# A minibinder for the flavodoxin-like domain of bovine inducible nitric oxide synthase

Target, the flavodoxin-like domain of Bos taurus inducible nitric oxide synthase: ATILFATETGRSETLAQDLGALFSCAFNPKVLCMDQYQLSHLEEEQLLLVVTSTFGNGDSPGNGEKLKKSLLMLKELTNTFRYAVFGLGSSMYPQFCAFAHDIDQKLSQLGASQLAPTGEGDELSGQEEAFRSWAVQTF

Starting binder: SNEERERNIEEMRMLAEHIRERQLRLIEELREGDSEDEDELWEELIRLGRMLGRLMARIERDEAQ

Backbone model:
């Protein structure tokens, strides 16, 4: 199992580490920044969890850009691993959590199996509570 | 001695199993939506998970010797 994060402020990393602690009771997850992940590993993956922020214009954080580009260019995936995505952002912007939803959409298109609807943590209100609810639902 | 090392690893694995069982019970409580002390339940869940991670890393190191 792998948990990926991308963040500018460290918040997504903190949540990803908490997610790793939660999932440790049933898995042995590795928590990695997206720029450390080799996309070819998806063919061996069993469970992929993603915690990421989105810039107000919908762009990925800088350390998520490599994965974003590689994933969007990927046309086929023979492994049908399970996944879930949690996004952080601000509901003041129309592109709220867009990067998280882009990841969800692409993984679904490639045939991966969604465990839960993509979670949304609004920095304006209830982000931590939303994450905790999503995390236990996804487990 | 190898026997002593193996005994220590077995004890750590039994502890790891108890920690896992406790985490699973906390997860069930959080899913049921008992709103009293949810913050405390979450913090305990995270503490146990970090403890379990450290324990499993120690087991892995000791098994590699």
């Amino acid at each position: 199992a792998t948990i990926l994060f991308a963040t500018e402020t460290g918040r997504s990393e903190t949540l990803a580490q908490d997610l790793g602690a939660l999932f440790s009771c049933a898995f042995n997850p590795k928590v990695l920044c997206m720029d450390q992940y080799q996309l070819s590993h998806l063919e061996e993956e069993q469970l992929l969890l993603v915690v990421t922020s989105t810039f107000g214009n919908g762009d990925s954080p800088g350390n998520g850009e490599k994965l974003k580009k590689s994933l969007l260019m990927l046309k086929e995936l023979t492994n049908t691993f399970r996944y879930a995505v949690f996004g952080l952002g601000s509901s003041m912007y129309p592109q709220f959590c867009a990067f998280a939803h882009d990841i969800d959409q692409k993984l679904s298109q490639l045939g991966a199996s969604q465990l839960a609807p993509t979670g949304e943590g609004d920095e304006l209100s209830g982000q931590e509570e939303a994450f905790r609810s999503w995390a236990v639902q996804t487990f | 001695s190898n026997e002593e090392r193996e005994r220590n690893i077995e004890e750590m694995r039994m502890l790891a199993e108890h920690i896992r069982e406790r985490q699973l019970r906390l997860i069930e409580e959080l899913r049921e939506g008992d709103s009293e002390d949810e913050d405390e339940l979450w913090e305990e869940l995270i503490r146990l998970g970090r403890m379990l991670g450290r324990l499993m890393a120690r087991i892995e190191r000791d098994e590699a010797q």

Every structure and binding outcome described here came from computation rather than experiment.

## Contacts with target Leu22, Cys25 and Arg132

With p.Leu45Tyr and p.Leu52Ile in the binder, the complex was predicted to form less readily than with the starting design, which served as the reference. Both leucines lay on the binder's second helix, Leu45 against target Leu22 and Leu52 against target Ser24. The candidate could not be placed reliably. A large phenolic ring may have crowded Leu22, but the two substitutions could not be judged separately.

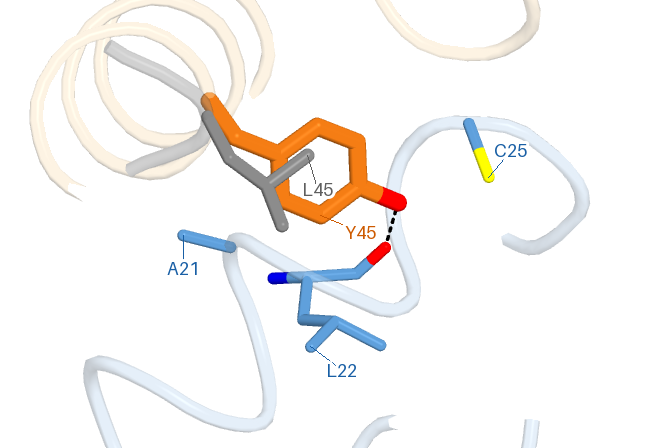
Binder p.Leu45Tyr beside target Ala21, Leu22 and Cys25, with the old side chain gray, the new one orange and target residues blue. Dashes in these pictures mark polar contacts in a single prediction; the description keeps to bonds found in a majority of the models.

In the prediction, p.Leu24Ala impaired binding. Leu24, on the binder's first helix, had rested against target Cys25 and Phe139, and without it no dependable binding mode emerged. In this background, a methyl group presumably covered too little of that nonpolar patch.

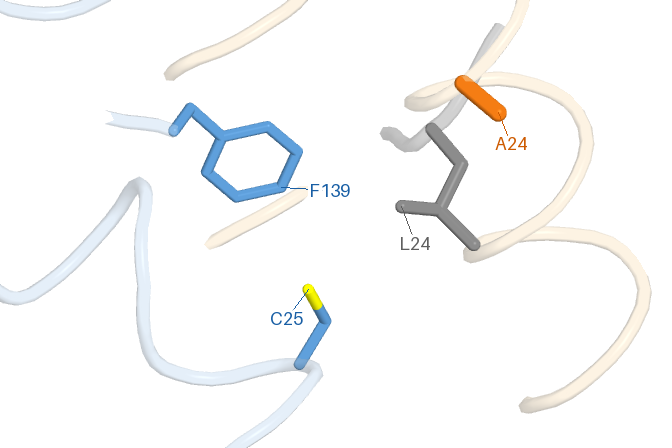
Binder p.Leu24Ala near target Cys25 and Phe139.

What p.Glu43Asp produced was essentially unaltered predicted binding. Glu43, on the second helix, had formed a salt bridge with target Arg132, which the shorter aspartate only grazed. The bridge seemed dispensable, perhaps because binder Asp39 also paired with that arginine. The reference was kept.

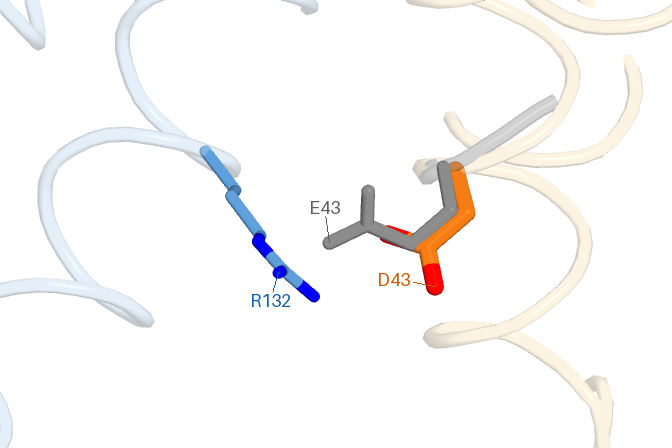
Binder p.Glu43Asp near target Arg132.

## Along both binder helices

For the candidate with p.Gln23Ala, p.Leu24Glu and p.Gly49Val, computed affinity fell far below the reference. Binder Gln23 had hydrogen-bonded to the backbone of target Ala21 and leaned on target Cys25, while the backbone of binder Gly49 had bonded to target Ser24. No convincing arrangement survived. Alanine removed a bonding group, glutamate put charge on a nonpolar patch, and valine added bulk at a close backbone approach; any of these might have been responsible.

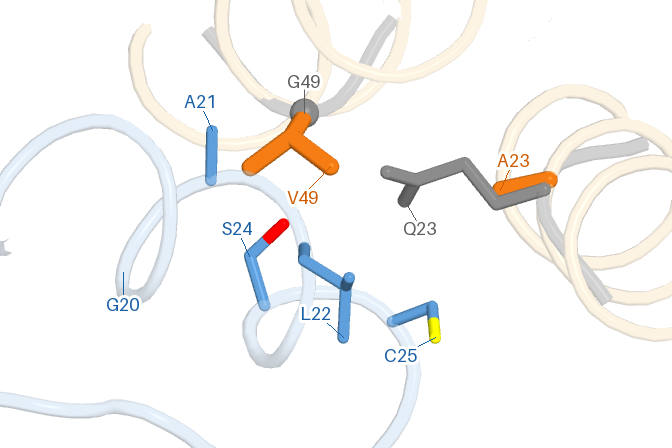
Binder p.Gly49Val and p.Gln23Ala, laid onto the reference pose, with target Gly20, Ala21, Leu22, Ser24 and Cys25.

Given p.Arg20Gln and p.Arg31Tyr, the binder was expected to engage the target less readily. On its first helix, Arg20 had lain against target Cys25, and Arg31 had both packed against target Val136 and Phe139 and hydrogen-bonded to their backbones. The candidate's position was uncertain. Arginine can offer several hydrogen bonds to exposed carbonyls, a role tyrosine would plausibly fill poorly, though Gln20 may also have contributed.

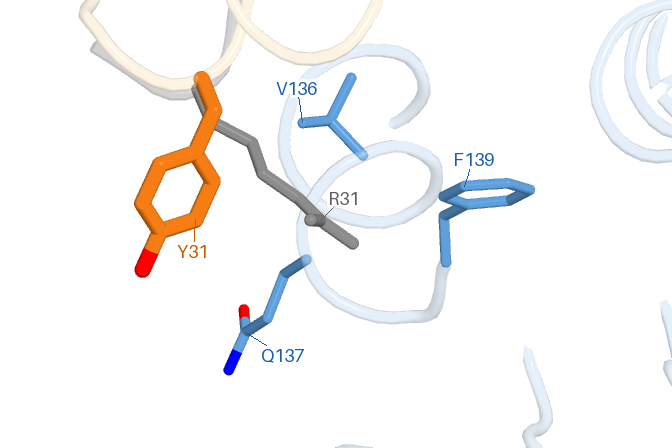
Binder p.Arg31Tyr beside target Val136, Gln137 and Phe139.

Together, p.Leu30Gly, p.Trp42Asn and p.Arg50Tyr severely impaired modelled binding. Binder Leu30 had touched target Val136, Trp42 had spanned target Leu22, Phe131, Arg132 and Val136, and Arg50 had paired with target Asp18. No trustworthy complex resulted. The substitutions stripped away nonpolar surface, removed a complementary charge and put flexible glycine into a helix, so the loss could not be assigned to one.

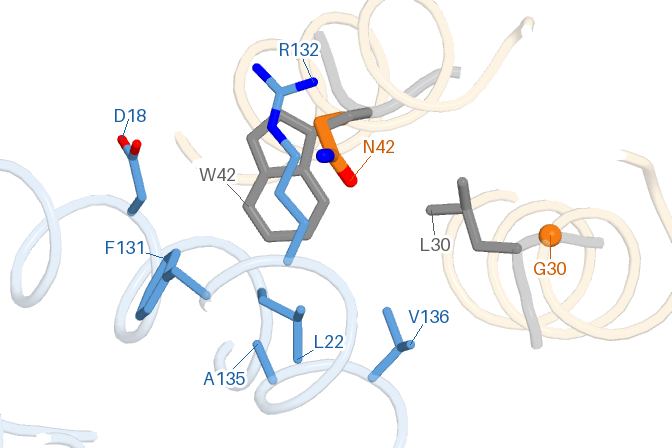
Binder p.Trp42Asn and p.Leu30Gly, laid onto the reference pose, with target Asp18, Leu22, Phe131, Arg132, Ala135 and Val136.

What p.Arg20Phe gave on its own was weaker predicted binding. Binder Arg20 had shown only packing against target Cys25, yet the phenylalanine candidate found no secure placement. The contacts did not explain this, although arginine's reach or charge may have mattered.

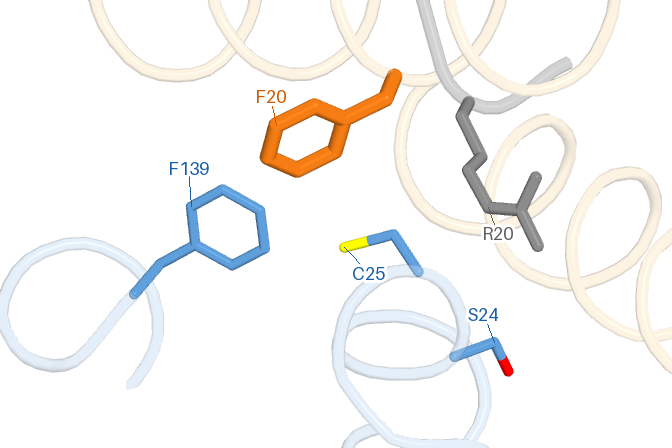
Binder p.Arg20Phe near target Ser24, Cys25 and Phe139.

## Around target Gly20 and Ser24

With p.Gly53Gln, computed affinity rose above the reference. Gly53, on the binder's second helix, had made no consistent contact, whereas glutamine reached across and hydrogen-bonded to the backbone of target Gly20. Having no side chain, that target glycine probably left its backbone accessible, and glutamine also suits a helix better than glycine does. This candidate became the reference.

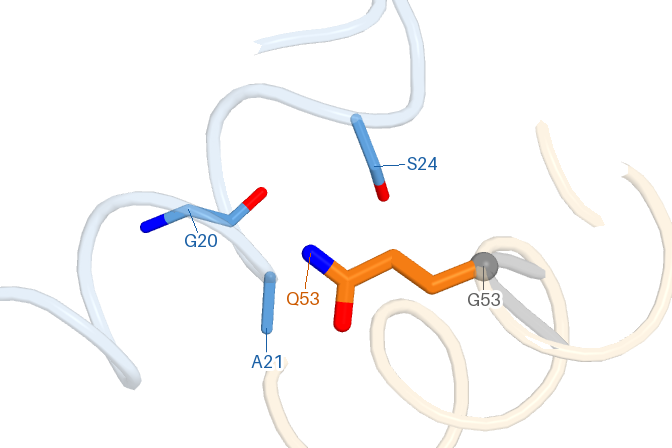
Binder p.Gly53Gln beside target Gly20, Ala21 and Ser24.

Once the binder carried p.Leu52Ser and p.Gln53Leu, the complex was predicted to form less readily. Ser52 hardly reached target Ser24, against which Leu52 had packed. Leu53 settled against target Ser24 and Pro29 but could not make the hydrogen bond to target Gly20. Binder Glu60 gained a hydrogen bond to target Asn28, but the new contacts apparently did not repay the losses.

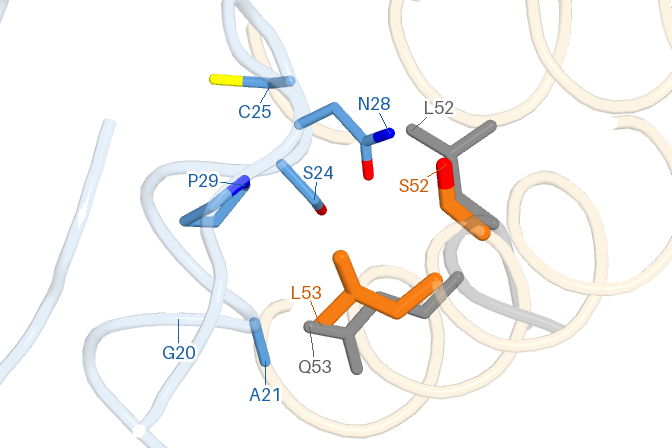
Binder p.Gln53Leu and p.Leu52Ser with target Gly20, Ala21, Ser24, Cys25, Asn28 and Pro29.

The combination of p.Arg20Val, p.Gln23Leu and p.Gly49Gln greatly impaired predicted binding. It altered the binder residues contacting target Cys25, Ala21 and Ser24, and left no reliable model of the complex. Both candidates that gave position 49 a side chain had now fared very badly, suggesting little room there, although both also carried other substitutions.

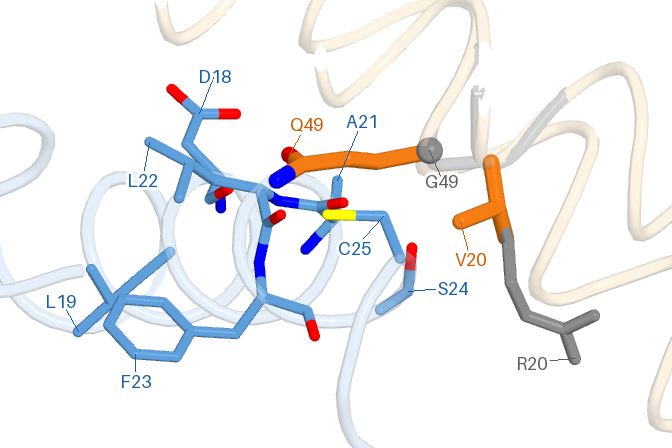
Binder p.Gly49Gln and p.Arg20Val, laid onto the reference pose, with target residues including Ala21, Leu22, Ser24 and Cys25.

## The target surface from Phe131 to Phe139

What came of p.Arg31Lys, p.Trp42Met and p.Gln53Tyr was much weaker modelled binding. The candidate could not be positioned with confidence. Lysine kept the charge but lacked the guanidinium that had presumably bonded to the backbones of target Val136 and Phe139. Methionine offered less surface than the tryptophan lying across target Leu22, Phe131, Arg132, Ala135 and Val136, and tyrosine replaced the amide bonded to target Gly20. Their separate costs remained unknown.

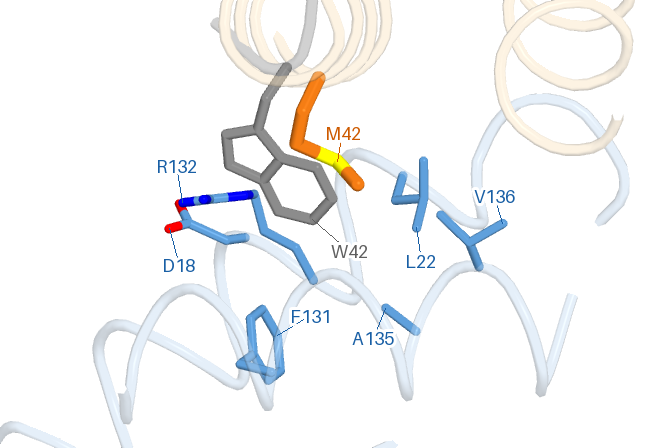
Binder p.Trp42Met with target Asp18, Leu22, Phe131, Arg132, Ala135 and Val136.

For p.Ile27Leu with p.Asp39Glu, expected affinity decreased relative to the reference. Leu27, on the binder's first helix, kept isoleucine's contact with target Phe139 and added target Val136. However, Glu39 on the second helix scarcely met target Arg132, where aspartate had formed a salt bridge. Binder Leu24 also lost target Cys25, and binder Trp42 lost target Val136. Even these conservative substitutions seemed to disturb the fit.

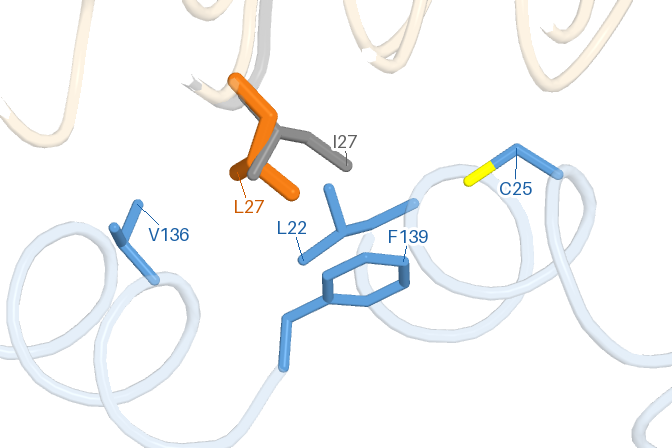
Binder p.Ile27Leu among target Leu22, Cys25, Val136 and Phe139.

With p.Glu43Gln, the complex was predicted to form about as readily as before. The neutral amide gave up the salt bridge and only brushed target Arg132. Since neither shortening nor neutralizing this binder side chain mattered much, its bridge probably contributed little. The reference stayed unchanged.

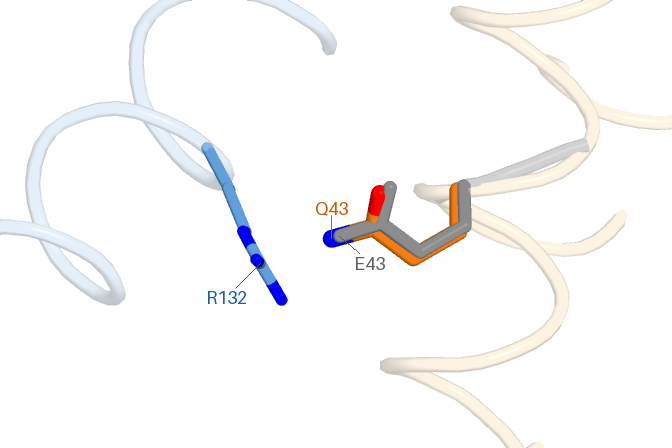
Binder p.Glu43Gln near target Arg132.

In the model, p.Ile27Glu with p.Ile46Val badly impaired binding. Binder Ile27 had packed against target Phe139, and Ile46 against target Asp18 and Ala21; the candidate had no well-defined pose. Burying a carboxylate beside an aromatic ring would likely be costly, although the shorter valine could also have loosened the packing.

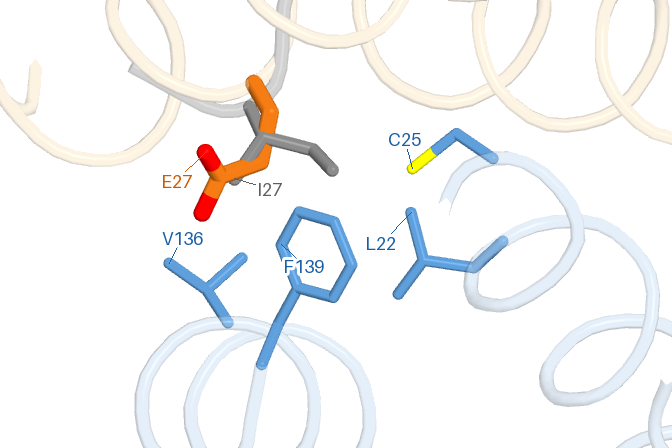
Binder p.Ile27Glu among target Leu22, Cys25, Val136 and Phe139.

## The ridge from target Ala21 to Cys25

What p.Gln23Met, p.Gln53Ala and p.Arg58Lys produced was roughly unchanged predicted binding. Binder Met23 exchanged the hydrogen bond to target Ala21 for packing on target Leu22, while keeping target Cys25. Ala53 lost the bond to target Gly20 and hardly met target Ser24, and position 58 made no steady contact either way.

Elsewhere, binder Arg20 bonded to the backbone of target Cys25 and binder Ile27 reached target Leu22, but binder Trp42 lost target Leu22 and Val136, and binder Leu52 lost target Ser24. Gains and losses may have cancelled, and the reference was retained.

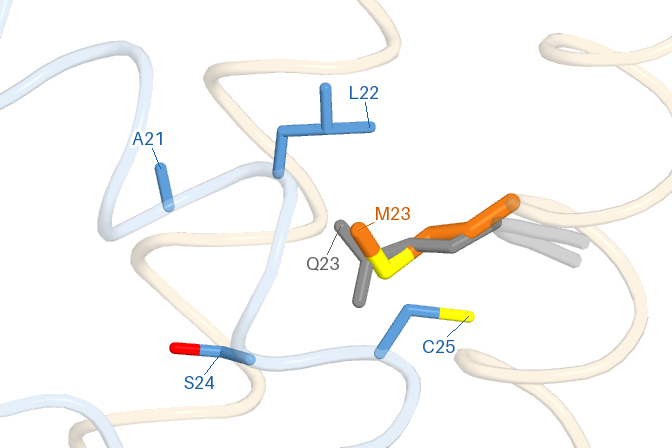
Binder p.Gln23Met with target Ala21, Leu22, Ser24 and Cys25.

For p.Gln23Met with p.Ser35Glu and p.Glu38Arg, computed affinity increased over the reference. Met23 again packed against target Leu22 and Cys25, a nonpolar surface suited to its flexible thioether. Binder position 35, in the loop, and position 38, on the second helix, had no steady target contact before or after.

Binder Ile27, Leu52 and Gln53 gained packing on target Leu22, Cys25 and Ala21, respectively, while binder Leu24 lost target Cys25 and binder Trp42 lost target Leu22. Methionine with Gln53 retained was a plausible source of the gain, but indirect effects of the altered charges could not be excluded. All three substitutions passed into the new reference.

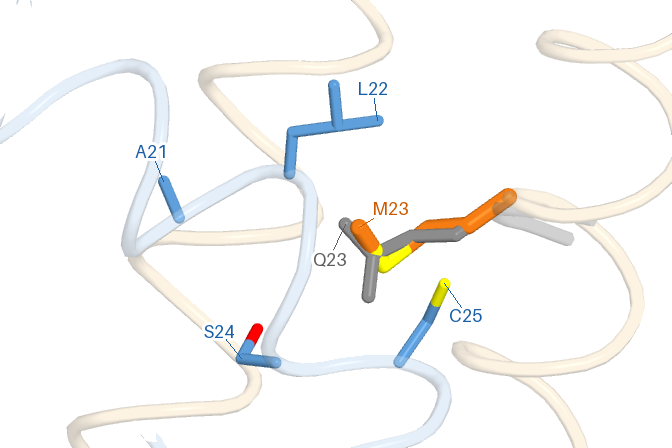
Binder p.Gln23Met beside target Ala21, Leu22, Ser24 and Cys25.

With p.Leu24Ala and p.Leu52Val, the complex was predicted to form more readily. Binder Ala24 gave up target Phe139 and only skimmed target Cys25, while Val52 kept target Ser24 but released Cys25. Binder Arg20 now hydrogen-bonded to the backbones of target Ser24 and Phe27, and binder Ile27 reached target Cys25, although binder Trp42 lost target Ala135.

The smaller side chains may have let the helices settle differently. Because p.Leu24Ala alone had been unfavorable in the starting design, its effect appeared to depend on accompanying substitutions, perhaps Met23 or Val52. Both substitutions were carried forward.

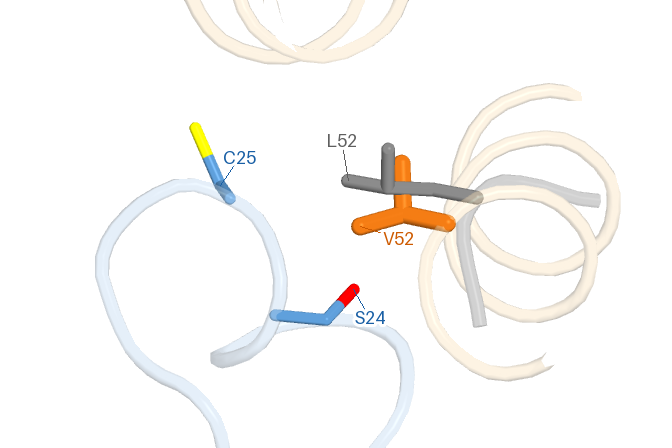
Binder p.Leu52Val beside target Ser24 and Cys25.

## The assembled interface

That candidate was the best overall, with a confidently modelled interface and far better predicted binding than the start. It carried p.Gln23Met, p.Leu24Ala, p.Ser35Glu, p.Glu38Arg, p.Leu52Val and p.Gly53Gln.

Final binder: SNEERERNIEEMRMLAEHIRERMARLIEELREGDEEDRDELWEELIRLGRMVQRLMARIERDEAQ

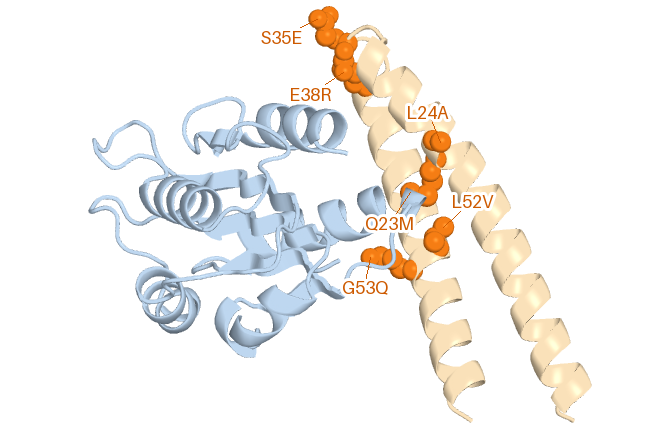
The whole final complex, with the target pale blue, the binder pale orange and side chains that differ from the start as orange spheres.

The predictions favored nonpolar cover for target Leu22, Cys25, Phe131, Val136 and Phe139, supplied by binder Met23, Ile27, Leu30, Trp42 and Leu45, with binder Ile46 over target Ala21. Around this, they favored long polar side chains that reached the target's backbone: Arg20 to Ser24 and Phe27, Arg31 to Val136 and Phe139, and Gln53 to Gly20. Binder Asp39, Arg50 and Glu60 paired with target Arg132, Asp18 and Lys30, respectively, whereas the charge at binder position 43 was dispensable.

Near target Ser24 and Cys25, the predictions favored keeping binder Gly49 and accepted Ala24 with Val52 in the Met23 background. They disfavored phenylalanine at binder position 20. On the evidence of combined substitutions only, they also argued against acids at 24 or 27, a smaller residue at 42, replacement of Arg31 and any added bulk at 49.